# Reshaping a minibinder for SoxY

The target is the thiosulfate oxidation carrier protein SoxY from an unclassified Bradyrhizobium.

Target sequence: MTRRQKLSAFLGALGMAVLGRSAVAHADQAAVNLLIGQFADGKTPVVGRVKLGLPPATEEGSAVEVSVSVDVPPGAYVTDVLVVADGNEKPAIVTFHFFPMSVVEATTRIRLAAGEQHVTAVARLNDRSCYAATEKVTVAKTGCV

Starting binder: MSEEDREALEALAAADEYQPARMKLKDGRYLAIVYASDNQYVGPDDPGHPPGIADTEEELERRIAEVRAEIEELRAAQ

Every structure here, and every verdict on whether binding rises, falls or holds, is computed rather than measured.

## 1. Positions 17, 21, 29 and 38

The first variant changes the binder's E to D at position 17, A to Q at 21, R to T at 29 and D to L at 38. Strand residue A21 rests against target F96; the others only graze the target. Do these replacements damage the interface?

Prediction: Yes, binding likely suffers badly.

No reliable bound structure emerges. Glutamine may be too large and polar beside target F96, though any of the four replacements could be responsible.

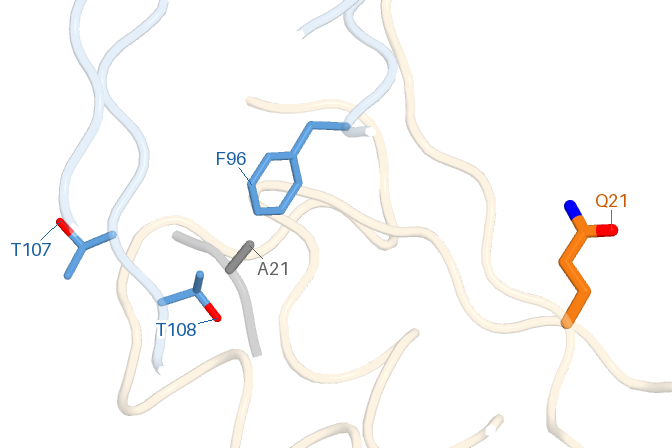
A to Q at 21, overlaid on the earlier pose near target F96, T107 and T108, with the old side chain gray, the new one orange and target residues blue. The close-ups each come from a single predicted structure, whose polar contacts are dashed; only those that persist from model to model count as bonds in the text.

## 2. Positions 19 and 25

On the binder's first strand, Q19 touches target R109 and L25 touches target S102. After Q to E at position 19 and L to N at 25, does the binder attach better?

Prediction: No, about as before.

In a different pose, E19 forms a salt bridge with target R109 and N25 meets target M101. The new charge pair brings no net gain, so the starting sequence remains the working design.

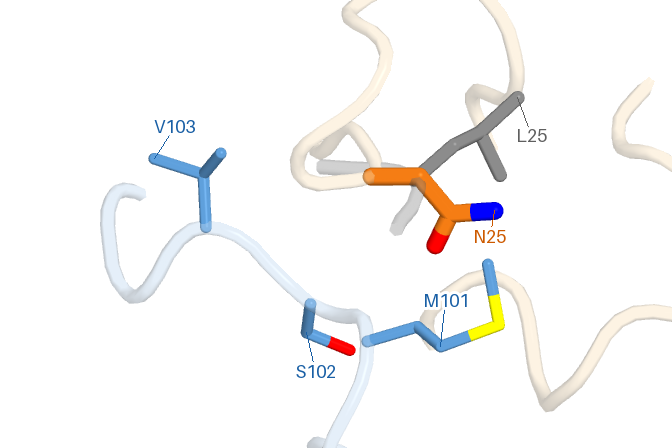
L to N at 25 near target M101, S102 and V103, with the old binder overlaid on the new pose.

## 3. Positions 25 and 50

Binder L25 contacts target S102, while P50, in the third strand, has no lasting target contact. Do L to W at position 25 and P to L at 50 leave binding better or worse?

Prediction: Far better. This becomes the working design.

W25 spreads across target F99, M101 and S102. The pose shifts: binder A21 and Y35 leave target F96, while binder loop residues 40 to 42 gain contacts with target V94, T95 and H97. The larger ring may help, or removing proline, which fits poorly in strands, may let the nearby loop settle.

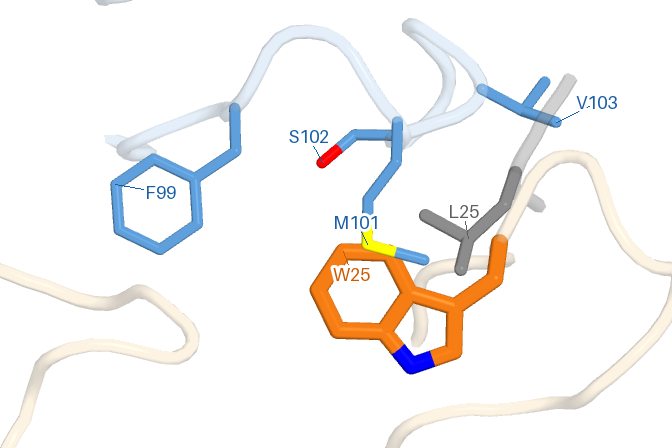
L to W at 25 beside target F99, M101, S102 and V103.

## 4. Positions 25 and 49

Binder W25 covers target F99, M101 and S102; loop residue H49 has no regular target partner. True or false: W to L at position 25 with H to S at 49 costs some binding.

Prediction: True, binding weakens.

Leucine only brushes the target, and the shifted pose breaks the backbone hydrogen bonds from binder Q40 and V42 to target T95. That loosened loop may matter as much as the missing ring.

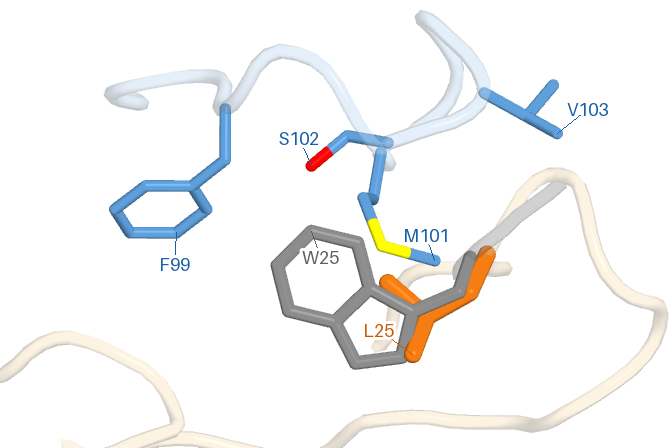
W to L at 25 alongside target F99, M101, S102 and V103.

## 5. Positions 17 and 22

Binder loop residue E17 forms a salt bridge with target R111, and R22 pairs backbone to backbone with target T107. Do E to P at position 17 and R to Y at 22 harm the interface?

Prediction: Yes, binding is expected to fall sharply.

The binder cannot be placed with confidence. Proline removes a charge and restricts the loop, which could explain the loss, but tyrosine's share is unknown.

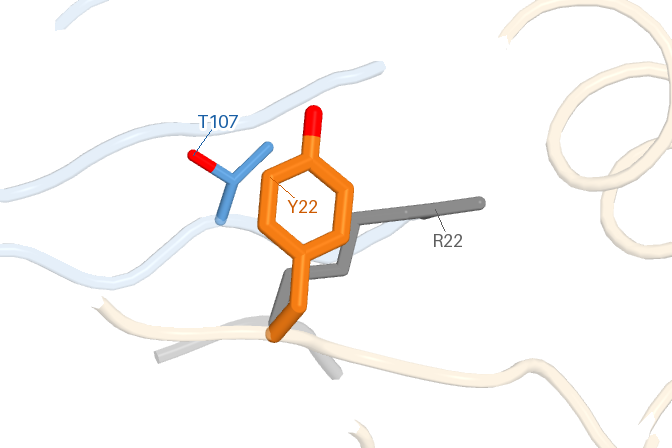
R to Y at 22 beside target T107.

## 6. Positions 19 and 42

Binder Q19 leans on target R109. V42 sits against target V94 and F96 and bonds to the backbone of target T95 and H97. After Q to V at position 19 and V to I at 42, is attachment better?

Prediction: No, the binder attaches less well.

V19 hardly reaches the target. I42 keeps its backbone bonds but loses target V94, suggesting that even one extra carbon may disturb this fit.

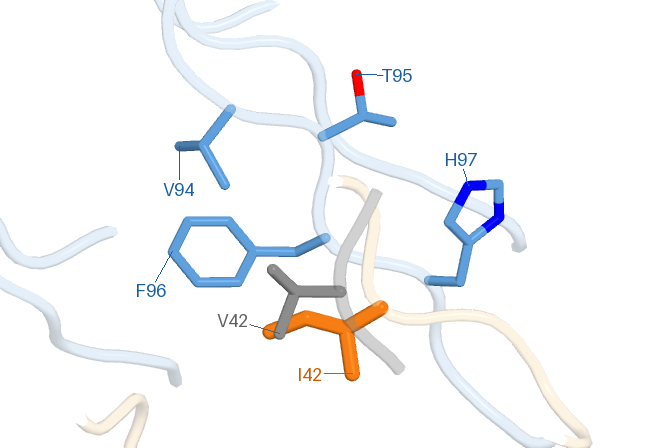
V to I at 42 against target V94, T95, F96 and H97.

## 7. Positions 21 and 23

In the first strand, binder A21 skims target F96, T107 and T108, while M23 nestles against target F96 and A106. Is binding better or worse with A to T at position 21 and M to H at 23?

Prediction: Worse.

T21 meets target F96 and T108, and H23 moves to target F98, but the shifted binder loses hydrogen bonds to target T108 and T95. Flexible, oily methionine probably suits this patch better than a polar ring.

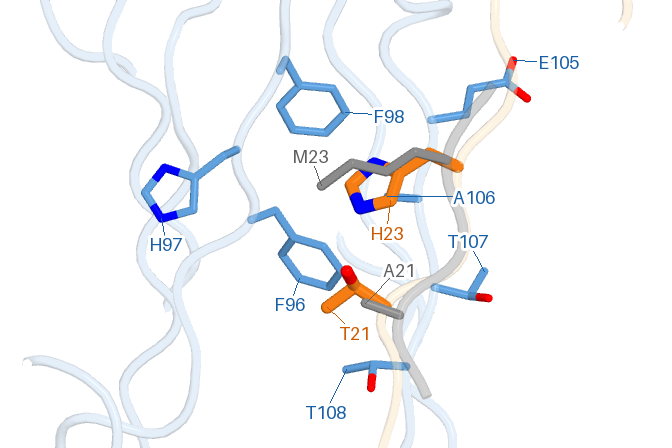
M to H at 23 and A to T at 21 near target F96, F98, A106 and T108, with the old binder overlaid on the new pose.

## 8. Positions 22 and 42

Binder R22 makes a backbone bond with target T107, as V42 does with target T95 and H97. True or false: R to L at position 22 with V to Q at 42 sacrifices binding.

Prediction: True, much of it is lost.

No dependable complex appears. Valine favors an extended backbone and suits the hydrophobic target V94 and F96, so long, polar glutamine is a plausible culprit, although losing arginine could also contribute.

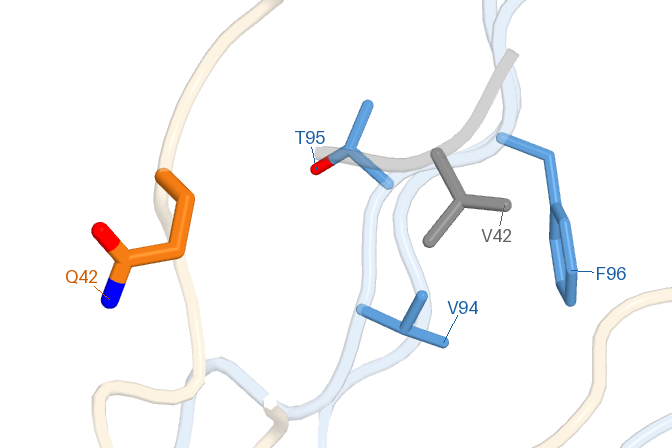
V to Q at 42, overlaid on the earlier pose beside target V94, T95 and F96.

## 9. Positions 25, 40, 41 and 42

This variant combines W to L at position 25, Q to P at 40, Y to L at 41 and V to T at 42. Binder W25 covers the target's F99 loop, while the other three line target A92 and V94 to H97. Does the interface suffer?

Prediction: Yes, likely severely.

The bound arrangement becomes uncertain. Proline lacks a backbone amide hydrogen and could disrupt pairing with target T95, one of several possible causes.

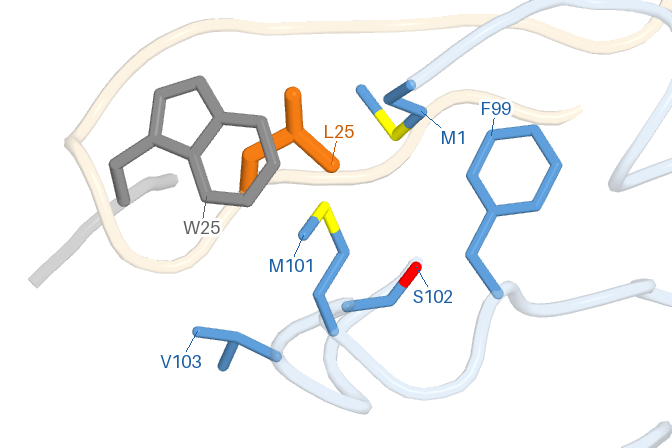
W to L at 25 with target residues including F99, M101 and S102.

## 10. Positions 25, 40, 42 and 44

Here the replacements are W to L at position 25, Q to E at 40, V to T at 42 and P to Y at 44. Binder W25 and P44 touch target F99, and Q40 and V42 pair with target T95. Does the binder hold on better?

Prediction: No, it holds less well.

The pose shifts, and all four new residues make only glancing contact. Threonine resembles valine in shape, but its hydroxyl may be unwelcome against target V94 and F96.

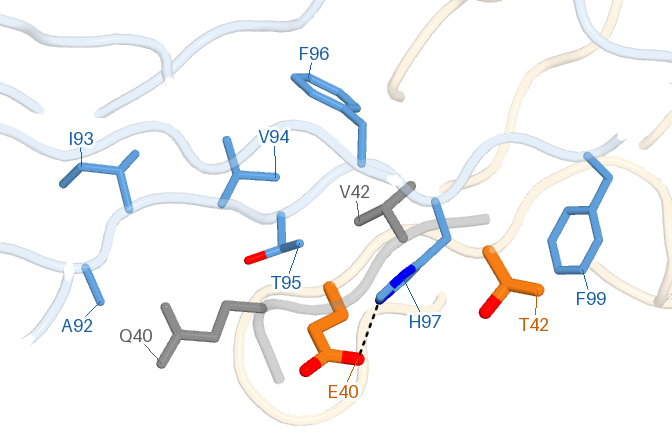
Q to E at 40 and V to T at 42 along target A92 to H97.

## 11. Positions 25, 38, 49 and 60

Next come W to L at position 25, D to A at 38, H to S at 49 and L to V at 60. Binder W25 contacts target F99, M101 and S102; loop residues D38 and H49 and helix residue L60 have no persistent target contacts. Is binding better or worse?

Prediction: Better. All four replacements enter the working design.

Binder L25 and L31 now share target F99, and K24 gains a backbone bond to target E105. Tryptophan is evidently dispensable. Only A38 and V60 distinguish this from variant 4, so one or both make the difference, though direct contacts do not explain how.

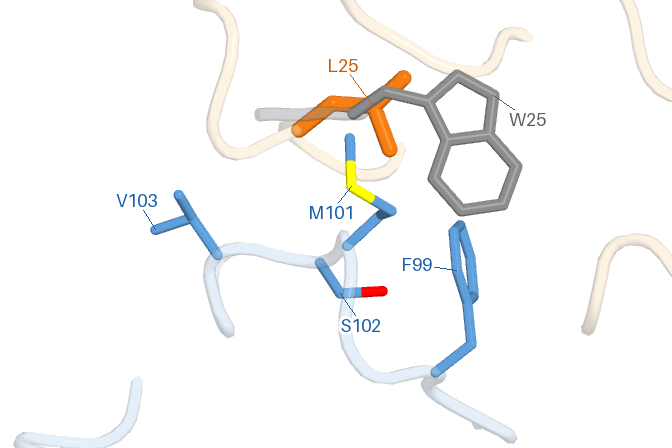
W to L at 25 next to target F99, M101, S102 and V103.

## 12. Positions 20 and 46

Binder strand residue P20 rests on target R109, and loop residue D46 hydrogen bonds to target H97. True or false: P to A at position 20 with D to N at 46 weakens binding.

Prediction: True, some binding is lost.

A20 keeps a backbone bond to target T108 but leaves R109, and N46 lets go of the target. Histidine may prefer aspartate's charged oxygen to a neutral amide.

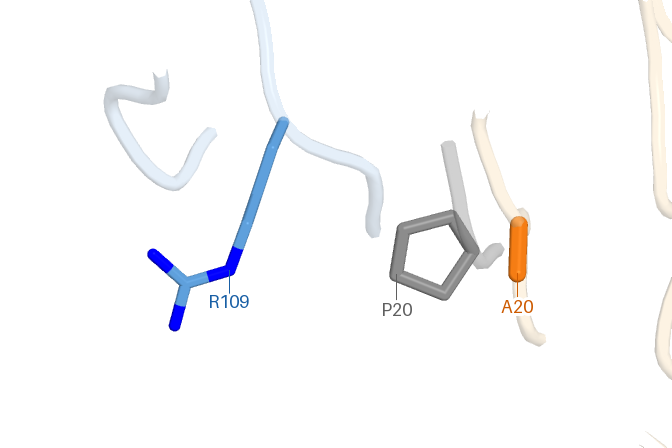
P to A at 20 beside target R109.

## 13. Positions 17, 25, 40 and 46

Binder E17 pairs with target R111, L25 touches target F99, Q40 engages target A92, I93 and T95, and D46 bonds to target H97. Do E to L at position 17, L to E at 25, Q to R at 40 and D to G at 46 damage the interface?

Prediction: Yes, binding likely drops steeply.

No trustworthy pose remains. Removing two acidic partners while placing a charge beside a phenylalanine probably compounds several losses.

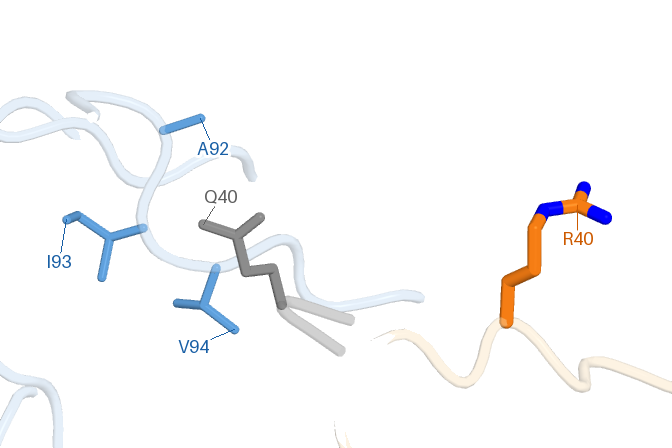
Q to R at 40, overlaid on the earlier pose near target A92, I93 and V94.

## 14. Positions 31 and 41

Binder L31, in the second strand, touches target F99, and Y41 lies against target T95 and H97. Does attachment improve after L to V at position 31 and Y to K at 41?

Prediction: No, it weakens.

V31 loses target F99, as does binder L25, and K41 merely grazes target T95. Valine may be too short, and lysine lacks a flat ring to lay against histidine.

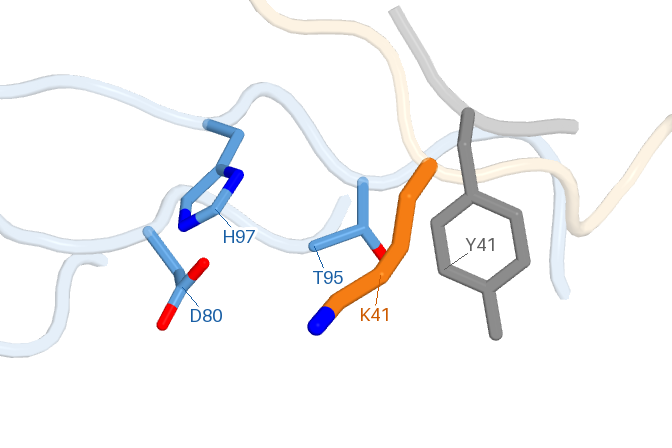
Y to K at 41 near target D80, T95 and H97.

## 15. Positions 24 and 52

Binder K24 pairs with the backbone of target V103 and E105; G52, in the third strand, makes no sustained target contact. Do K to H at position 24 and G to L at 52 leave binding better or worse?

Prediction: Better. Both replacements are carried forward.

H24 retains only target V103, and binder M23 regains target A106. These contacts do not clearly explain the gain. Replacing flexible glycine might steady the binder's own sheet.

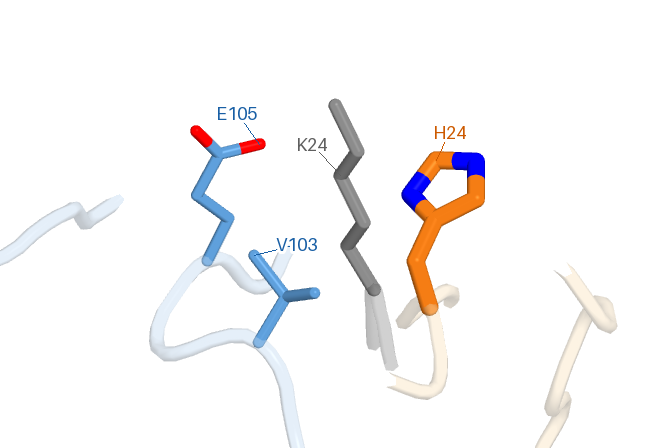
K to H at 24 beside target V103 and E105.

## 16. Positions 17, 22, 24 and 26

Binder E17 pairs with target R111, while R22, H24 and K26 make backbone bonds to target T107, V103 and M101, respectively. True or false: E to Y at position 17, R to K at 22, H to M at 24 and K to Q at 26 together cost binding.

Prediction: True, and the loss is large.

Those backbone bonds survive, but Y17 touches target R111 without a salt bridge, Q26 leaves target S102, and binder Q40 and V42 shed contacts. Backbone pairing alone appears insufficient.

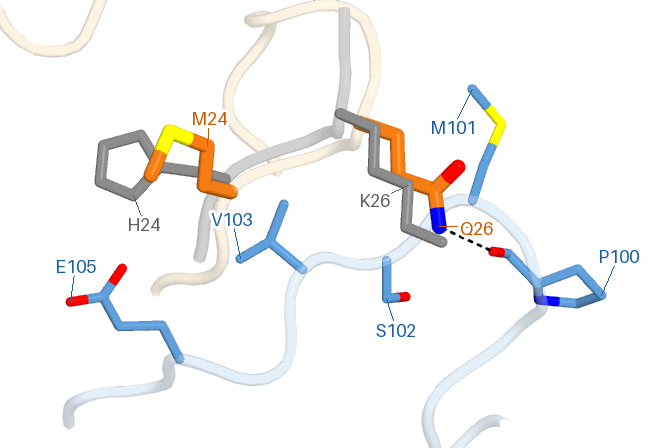
K to Q at 26 and H to M at 24 near target P100 to V103 and E105.

## What SoxY wants from a binder

The best design is variant 15, predicted to bind far better than the start. It carries the new residues H24, A38, S49, L50, L52 and V60.

Final binder: MSEEDREALEALAAADEYQPARMHLKDGRYLAIVYASANQYVGPDDPGSLPLIADTEEEVERRIAEVRAEIEELRAAQ

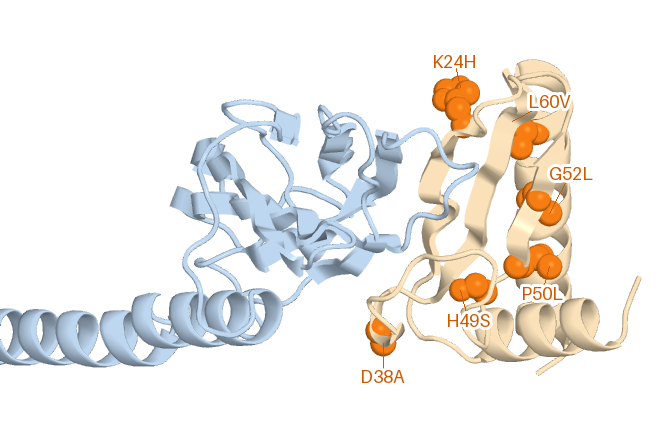
The final complex, with the target pale blue, the binder pale orange and side chains that differ from the start as orange spheres.

The predictions favor two stretches of backbone pairing: binder positions 22, 24 and 26 with target T107, V103 and M101, and binder positions 40 and 42 with target T95 and H97. Around these, they favor hydrophobic side chains: flexible M23 against target F96, F98 and A106, compact V42 against target V94 and F96, and leucine or tryptophan at 25 near target F99 and M101. Binder Y35 and Y41 add rings against target V94 and H97, while acidic E17 and D46 partner target R111 and H97.

Variants that remove those acids, replace binder R22, put a polar ring at 23 or alter binder Q40 to V42 all fare worse in the predictions, though each carries other replacements too. Five of the six retained changes make no steady target contact, which suggests preserving the contact residues and refining the fold that holds them in place.